A phenylalanine in a loop of the target, a PRC-barrel domain-containing protein from a Planctomycetia bacterium, lay at the center of the site covered by the starting nanobody. All structures and outcomes below came from a structural model and are plausible but untested predictions.

Target sequence: MTFVLRYTTGEDVQLYDVIKTGNGNIGVIEKLLAPGSIDAEAFFVFDAGGVLIQENWDGKPGYLVMEADDIPEWEDTSFIRRGTARDLLPRS

Starting nanobody, numbered sequentially along the chain: QVQLVESGGGSVQAGGSLRLSCAASGVTNSIDATGWFRQAPGKQREFVAAIKLSDGRTYYADSVKGRFTITRDNAKNTMYLQMDSLKPEDTAVYYCNALARLPGGGRELYWGQGTQVTVSS

Here is the predicted structure of the unmutated complex.
């Protein structure tokens, strides 16, 4: 099955996208968790897949795992712009 | 926040059994999912088994289905991996992991230090 994930506004979800999360925070897509991948297994999203989002909590990274099929959570997520790895905070 | 300590590893002959334990301490009421990975010498870490606490669903790697069983004792904040019909190919360091909620809603992966399992022919 092809893993296709889109924001409610229609853009494809891409690595390093800058978003506003359902928590109201600015976040960056840090990893794409493809269904069945080792990353998806490590983050417990398995066959659904999903994303790992790094949120900015007053200059400290926080992490949110969103399953690809968690429709309410995606409805609360807003695409802001494409980003790069420079948009990520250093991991502590 | 969360600390994970594995135990129960050791040496066993092929066809034997072991039970691994993963004891969690700290803010353990925030754990969403917990599971086991393993890493054999010269190989990448690979998934073994997991349980999601939200719905109780269990997941197993194909190589261990029917031989390994993951269970959890909520009262002790301890997860177990029952490993039956062990094969030399199961030889590895076994790591437990957990995904936990932090104060403020974030998530973090925690890993144990690992416990060695050796299965002899």
């Amino acid at each position: 099955m092809t893993f296709v994930l889109r924001y409610t506004t229609g853009e494809d979800v891409q690595l390093y996208d800058v978003i506003k999360t359902g928590n109201g925070n600015i976040g960056v897509i840090e990893k794409l968790l493809a269904p069945g991948s080792i990353d998806a297994e490590a983050f417990f999203v398995f066959d659904a897949g999903g994303v790992l989002i790094q949120e900015n909590w007053d200059g400290k990274p926080g992490y949110l795992v969103m399953e690809a099929d968690d429709i309410p959570e995606w409805e609360d997520t807003s695409f802001i712009r494409r980003g790069t790895a420079r948009d990520l905070l250093p991991r502590s | 926040q969360v600390q994970l300590v594995e135990s129960g590893g050791g040496s066993v002959q092929a066809g034997g059994s072991l039970r691994l334990s993963c004891a969690a301490s700290g803010v353990t009421n925030s754990i969403d999912a917990t599971g086991w990975f393993r890493q054999a010498p010269g190989k990448q870490r690979e998934f073994v088994a997991a349980i999601k606490l939200s719905d109780g669903r269990t997941y197993y790697a194909d190589s261990v289905k029917g031989r390994f069983t993951i269970t959890r004792d909520n009262a002790k904040n301890t997860m177990y991996l029952q490993m039956d019909s062990l094969k030399p190919e199961d030889t590895a360091v076994y790591y437990c992991n957990a995904l936990a909620r932090l104060p403020g809603g974030g998530r973090e992966l925690y890993w144990g230090q690992g416990t060695q399992v050796t299965v002899s022919s």

That central residue was the target's Phe44, surrounded by the binder's Ala33 (CDR1), Ala50 (CDR2), and Asn97, Leu99 and Leu109 (CDR3). The binder's framework residues Phe37 and Phe47 rested on a neighboring target helix. Each step mutated the parent, meaning the best binder so far.

Step 1 made Glu108→Gln in CDR3, and predicted binding strength seemed higher than for the parent. The glutamate had only grazed the target's Tyr63, whereas the glutamine lay against its Trp57, and the binder's Ala33 also reached target Phe46. Removing a negative charge may have suited this acidic target. The variant became the parent.

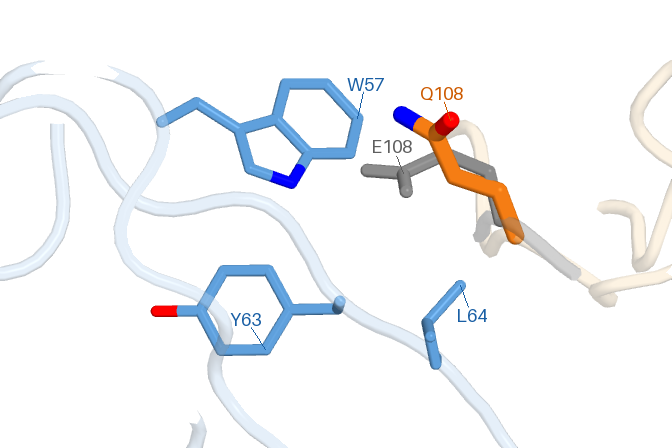
Glu108→Gln by target Trp57, Tyr63 and Leu64, with the old binder laid onto the new pose; close-ups show old side chains in gray, new ones in orange and target residues in blue. Only one of the repeated predictions is pictured each time, with dashes for its possible hydrogen bonds; some don't hold up in repeat predictions, and the text doesn't count them.

Step 2 made Leu109→His in CDR3, and binding probably deteriorated sharply. The leucine had nestled among the target's Phe43, Phe44, Tyr63 and Val65, with a backbone hydrogen bond to Tyr63. The variant could not be placed reliably. In this parent, a more polar side chain was apparently a poor substitute at that hydrophobic patch.

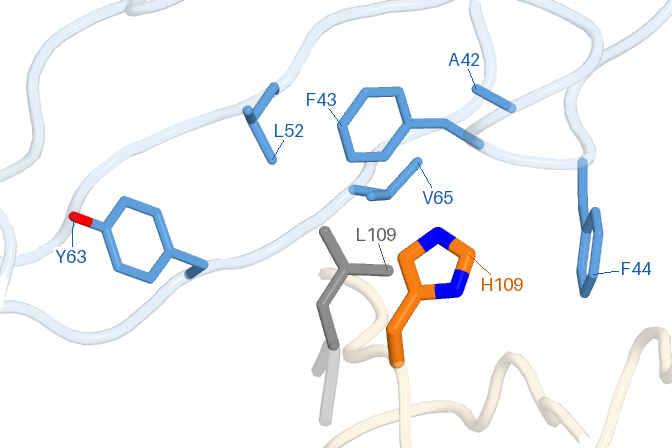
Leu109→His near target Phe43, Phe44, Tyr63 and Val65.

Step 3 combined Ala33→Tyr, Gly35→Val, Leu99→Ile and Arg107→Asn, and was predicted to destabilize the complex greatly. Binder positions 33, 35 and 99 had all faced the target's Phe44, while Arg107 in CDR3 had formed a salt bridge with target Glu67 and a backbone hydrogen bond with Val65. No dependable pose emerged. Crowding around Phe44 and loss of the salt bridge were both possible causes.

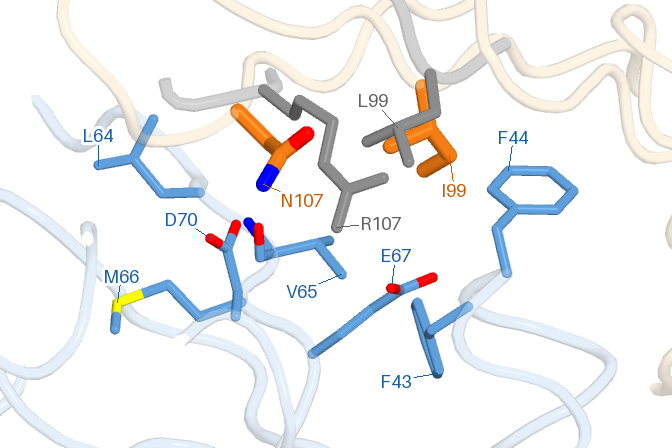
Arg107→Asn and Leu99→Ile near target Phe44, Val65 and Glu67, with the variant laid onto the parent's pose.

Step 4 made Arg107→Ser alone, and modelled binding strength seemed far lower than for the parent. Serine gave up the salt bridge to the target's Glu67, and its backbone bonded to target Tyr63 instead of Val65, suggesting that CDR3 had slipped along the strand. The binder's Lys52 paired with Glu67, but contacts with target Glu41, Ala42 and Phe46 were lost.

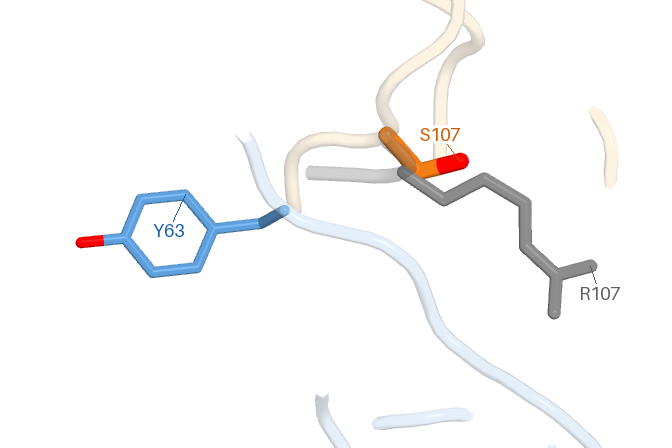
Arg107→Ser by target Tyr63, with the old binder laid onto the new pose.

With Arg57→Pro, Leu99→Gly, Leu102→Phe and Leu109→Val in step 5, binding probably deteriorated severely. Proline removed a CDR2 salt bridge to the target's Asp47, and Phe102 found no lasting contact. Gly99 hardly reached target Phe44, and Val109 kept only Phe43. Shortening both of these leucines likely left the hydrophobic center underfilled, despite a new salt bridge from binder Arg101 to target Asp70.

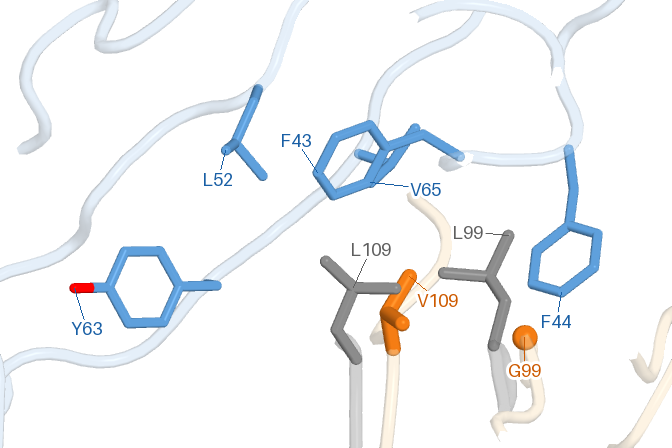
Leu109→Val and Leu99→Gly near target Phe43, Phe44, Tyr63 and Val65.

Step 6 introduced Thr34→Val, Tyr59→Lys, Leu102→Phe and Arg107→His, with a large predicted destabilization of the complex. The pose shifted. His107 lay on the target's Val65 and bonded to the backbone there and at Tyr63, but lacked the Glu67 salt bridge. Lys59 traded packing on target Glu41 for a salt bridge to Asp47, while Val34 and Phe102 offered little. As in step 4, the binder's Phe47 left target Ala42, so the new bonds may have accompanied a poorer overall fit.

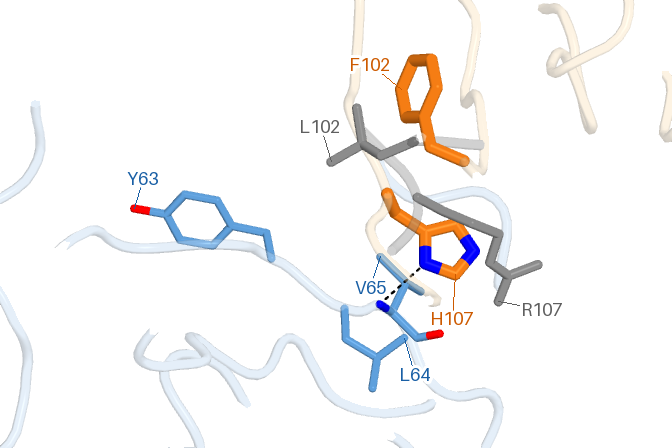
Arg107→His and Leu102→Phe near target Tyr63, Leu64 and Val65, with the old binder laid onto the new pose.

For step 7's Thr34→Met, Arg57→Lys and Leu109→His, computed binding strength seemed much lower than for the parent. The placement was too uncertain to read contacts from. Thr34 had only brushed the target's Phe44, and lysine preserved the charge that had faced its Asp47. His109 was the likeliest cause, given step 2.

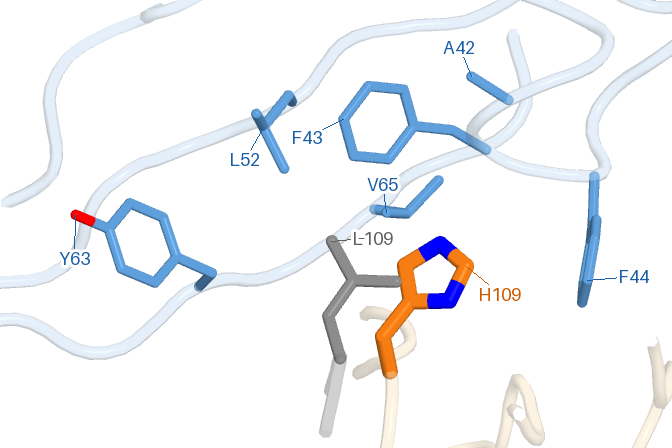
Leu109→His among target Ala42, Phe43, Phe44, Tyr63 and Val65.

With Gly35→Arg, Gly106→Pro and Arg107→Pro in step 8, binding probably deteriorated drastically. The model settled on no trustworthy arrangement. Proline has no backbone NH to donate, so it could have disrupted the pairing of position 107 with the target's Val65, and consecutive prolines would stiffen CDR3. Arginine also put bulk and charge beside target Phe44.

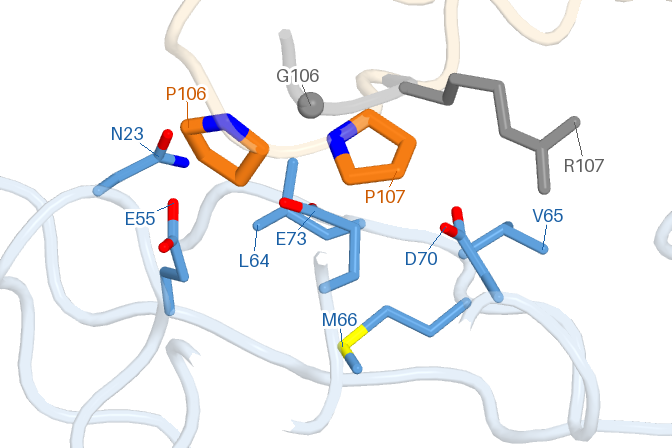
Arg107→Pro and Gly106→Pro near target Asn23, Val65 and Glu73, with the variant laid onto the parent's pose.

Step 9 combined Asp32→Lys, Arg107→Ser and Leu109→His, and was predicted to stabilize the complex greatly. Asp32 in CDR1 had made no lasting contact, but the lysine formed a salt bridge with the target's Glu67, taking over from Arg107. Ser107 kept the backbone bond to target Val65. His109 gave up target Tyr63 and Val65 but stayed against Phe43 and Phe44, and hydrogen bonded to the Phe43 backbone. The binder's Phe37 and Phe47 both gained contact with Phe44.

Ser107 and His109 had each fared badly alone, so their effect depended on context. Lys32 may have made the arginine dispensable, or the two CDR3 mutations may have accommodated each other; no variant separated these explanations. All three were carried into the new parent.

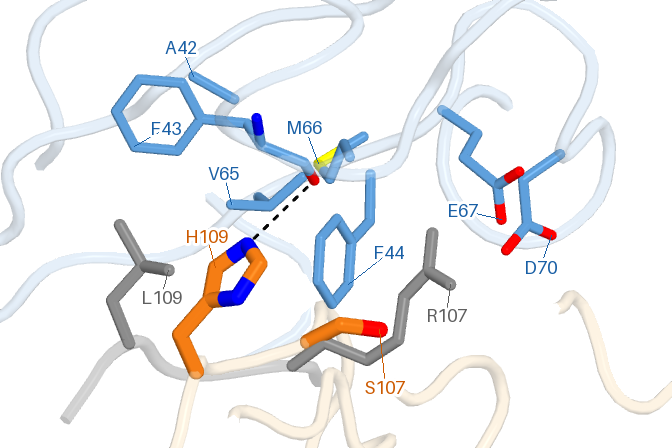
Leu109→His and Arg107→Ser near target Phe43, Phe44, Val65 and Glu67.

For step 10's Lys32→Asp, Ser107→Gly and His109→Asn, predicted binding strength seemed far below the parent's. No reliable pose was found. Aspartate restored a negative charge where lysine had met the target's Glu67, glycine could have loosened the backbone paired with its Val65, and asparagine had no ring to lay against its Phe43 and Phe44.

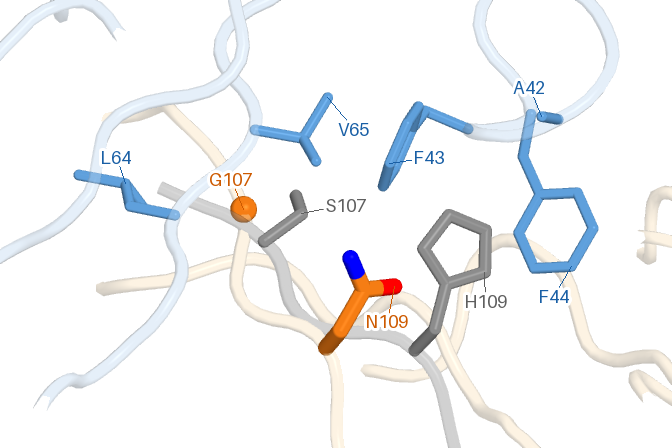
His109→Asn and Ser107→Gly near target Phe43, Phe44 and Val65.

With Ala50→Ile, Asn97→Leu and Gly105→Arg in step 11, binding probably deteriorated steeply. Ala50 and Asn97 had both touched the target's Phe44, Ala50 also its Phe46, and the Gly105 backbone had bonded to its Asn23. The variant's position was unresolved. Extra hydrophobic bulk may simply not have fitted around Phe44, though the arginine could also have been responsible.

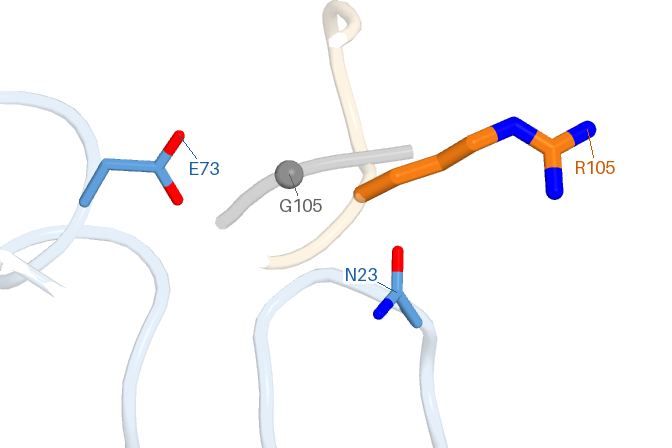
Gly105→Arg near target Asn23 and Glu73, with the variant laid onto the parent's pose.

Step 12 brought together Ala33→Phe, Leu99→Ile, Arg101→Lys and Leu102→Phe, and was computed to destabilize the complex severely. Again the pose was uncertain. As in step 3, an aromatic ring at 33 and a β-branched residue at 99 replaced side chains already fitted against the target's Phe44. Lysine might also have reproduced Arg101's salt bridges to target Asp70 and Glu73 poorly.

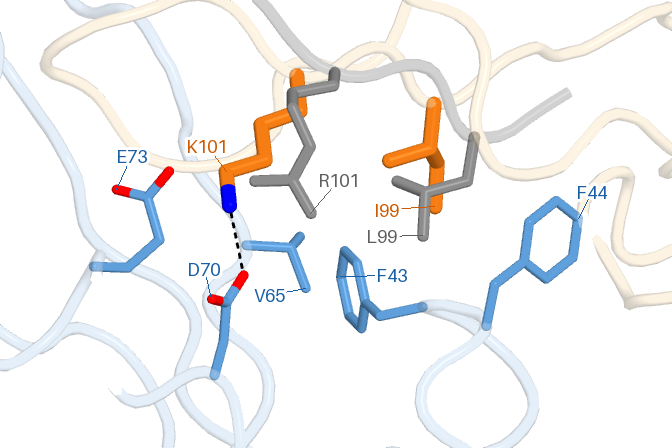
Leu99→Ile and Arg101→Lys near target Phe44, Val65, Asp70 and Glu73.

For Arg57→Thr, Leu99→Ile, Gly104→Arg and Ser107→Glu in step 13, expected binding strength seemed much lower than for the parent. The model could not seat this variant with confidence. Threonine removed the charge paired with the target's Asp47, glutamate added a negative charge near its Glu67, and arginine replaced a glycine skimming its Gly22 and Asn23. Ile99 had appeared repeatedly in poorly scoring variants, but never alone.

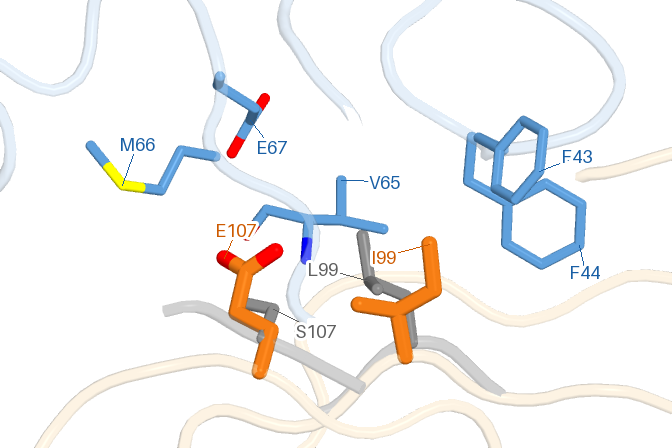
Ser107→Glu and Leu99→Ile near target Phe44, Val65 and Glu67, with the variant laid onto the parent's pose.

Step 14 made Arg57→Lys alone, and binding probably persisted about unchanged. Lysine kept the salt bridge to the target's Asp47, suggesting that either positive side chain served here. The parent stayed as it was.

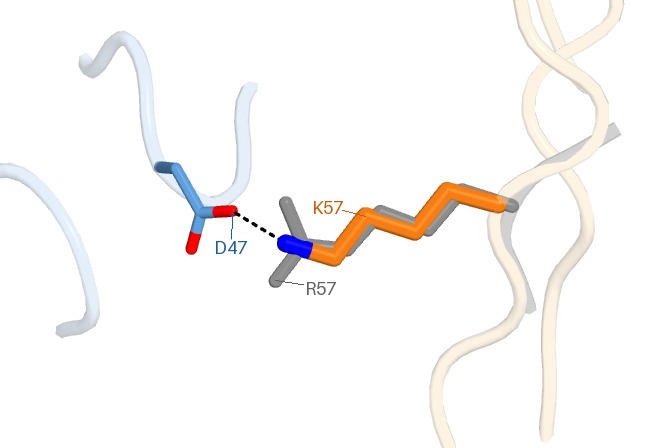
Arg57→Lys beside target Asp47.

Step 15 combined Ala33→Thr, Leu53→Ile, Arg57→Lys and Gly105→Val, and was predicted to stabilize the complex. Where Gly105 had offered a backbone bond to the target's Asn23, valine packed against Gly22, Asn23 and Leu64. The binder's Gln108 also reached Leu64, and a backbone bond to target Glu73 passed from Gly106 to Gly104. Thr33 remained on target Phe44, Lys57 kept its salt bridge, and Ile53 made no lasting contact. The valine's new packing was the most plausible source of the gain, although it was not isolated. All four mutations entered the parent.

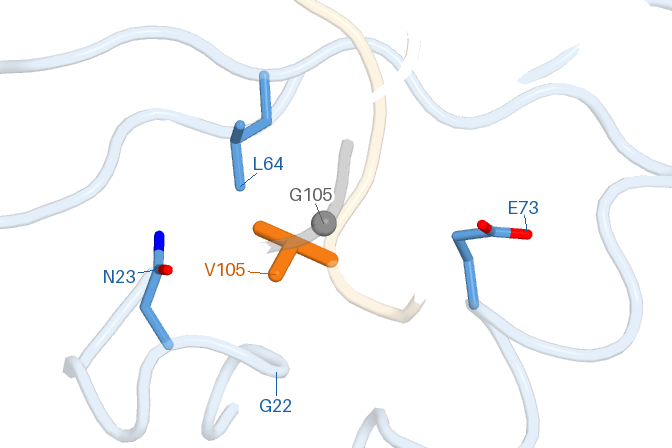
Gly105→Val among target Gly22, Asn23, Leu64 and Glu73.

For Val105→Leu in step 16, modelled binding strength seemed lower than for the parent. Leucine touched the same target residues, Gly22, Asn23 and Leu64, but the binder's Gln108 lost its contact with Leu64. The longer side chain may have nudged CDR3 away from the strand, and valine was retained.

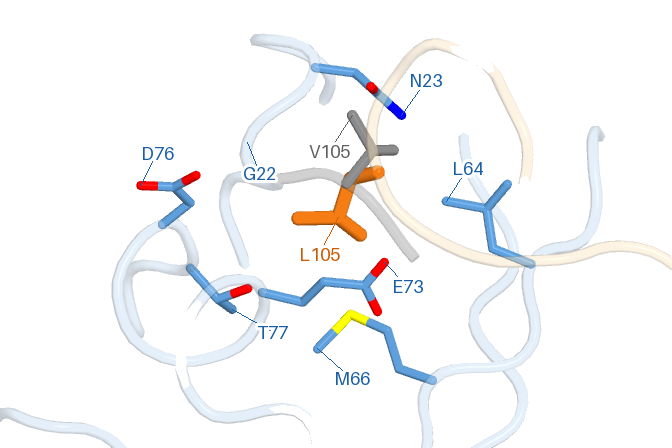
Val105→Leu near target Gly22, Asn23 and Leu64.

With Gly35→Ile in step 17, binding probably deteriorated sharply. Isoleucine pressed on the target's Phe44, which glycine had scarcely touched, but the pose shifted. The binder lost Lys32's salt bridge to Glu67, Thr33's contact with Phe44 and Phe37's with Ala42, while Arg101 and Gly104 found new contacts. Together with the valine and arginine variants, this suggested that Gly35 left room that Phe44 needed.

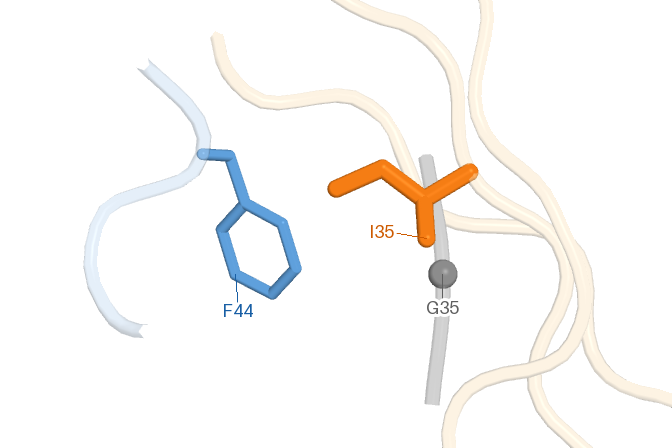
Gly35→Ile beside target Phe44.

The best design overall was that of step 15, with a confidently modelled interface and predicted binding far stronger than at the start. It carried Asp32→Lys, Ala33→Thr, Leu53→Ile, Arg57→Lys, Gly105→Val, Arg107→Ser, Glu108→Gln and Leu109→His.

Final sequence: QVQLVESGGGSVQAGGSLRLSCAASGVTNSIKTTGWFRQAPGKQREFVAAIKISDGKTYYADSVKGRFTITRDNAKNTMYLQMDSLKPEDTAVYYCNALARLPGVGSQHYWGQGTQVTVSS

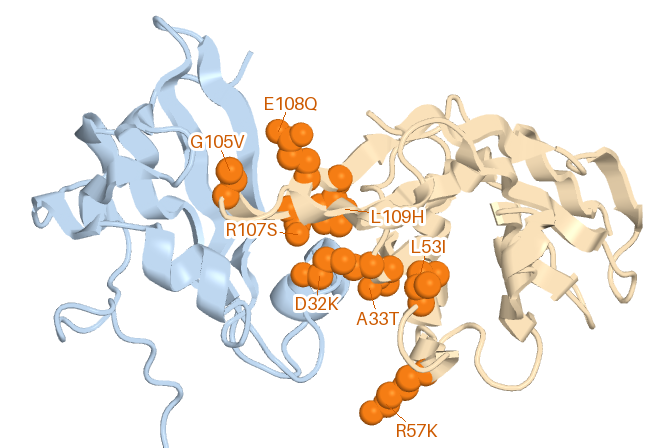
The whole final complex, with the target in pale blue, the binder in pale orange and side chains that differ from the start as orange spheres.

Overall, the predictions favored a roomy cradle for the target's Phe44 and Phe46. In the binder, this meant glycine at 35 and small residues at 33 and 50, bordered by Phe37, Phe47, Tyr59, Asn97 and Leu99. Around it they favored positive side chains facing the target's acids: Lys32 for Glu67 and Asp70, lysine or arginine at 57 for Asp47, and Arg101 for Glu73. In CDR3 they favored a backbone at 107 paired with target Val65, compact valine at 105 and neutral glutamine at 108 beside target Leu64, and His109 against target Phe43.

The predictions argued against added bulk around Phe44, most directly at binder position 35, and against lengthening Val105 to leucine. Less directly, they disfavored prolines at 106 and 107 and negative charges near target Glu67. Ser107 and His109 were favored only together and with Lys32, and neither was favored as a lone mutation.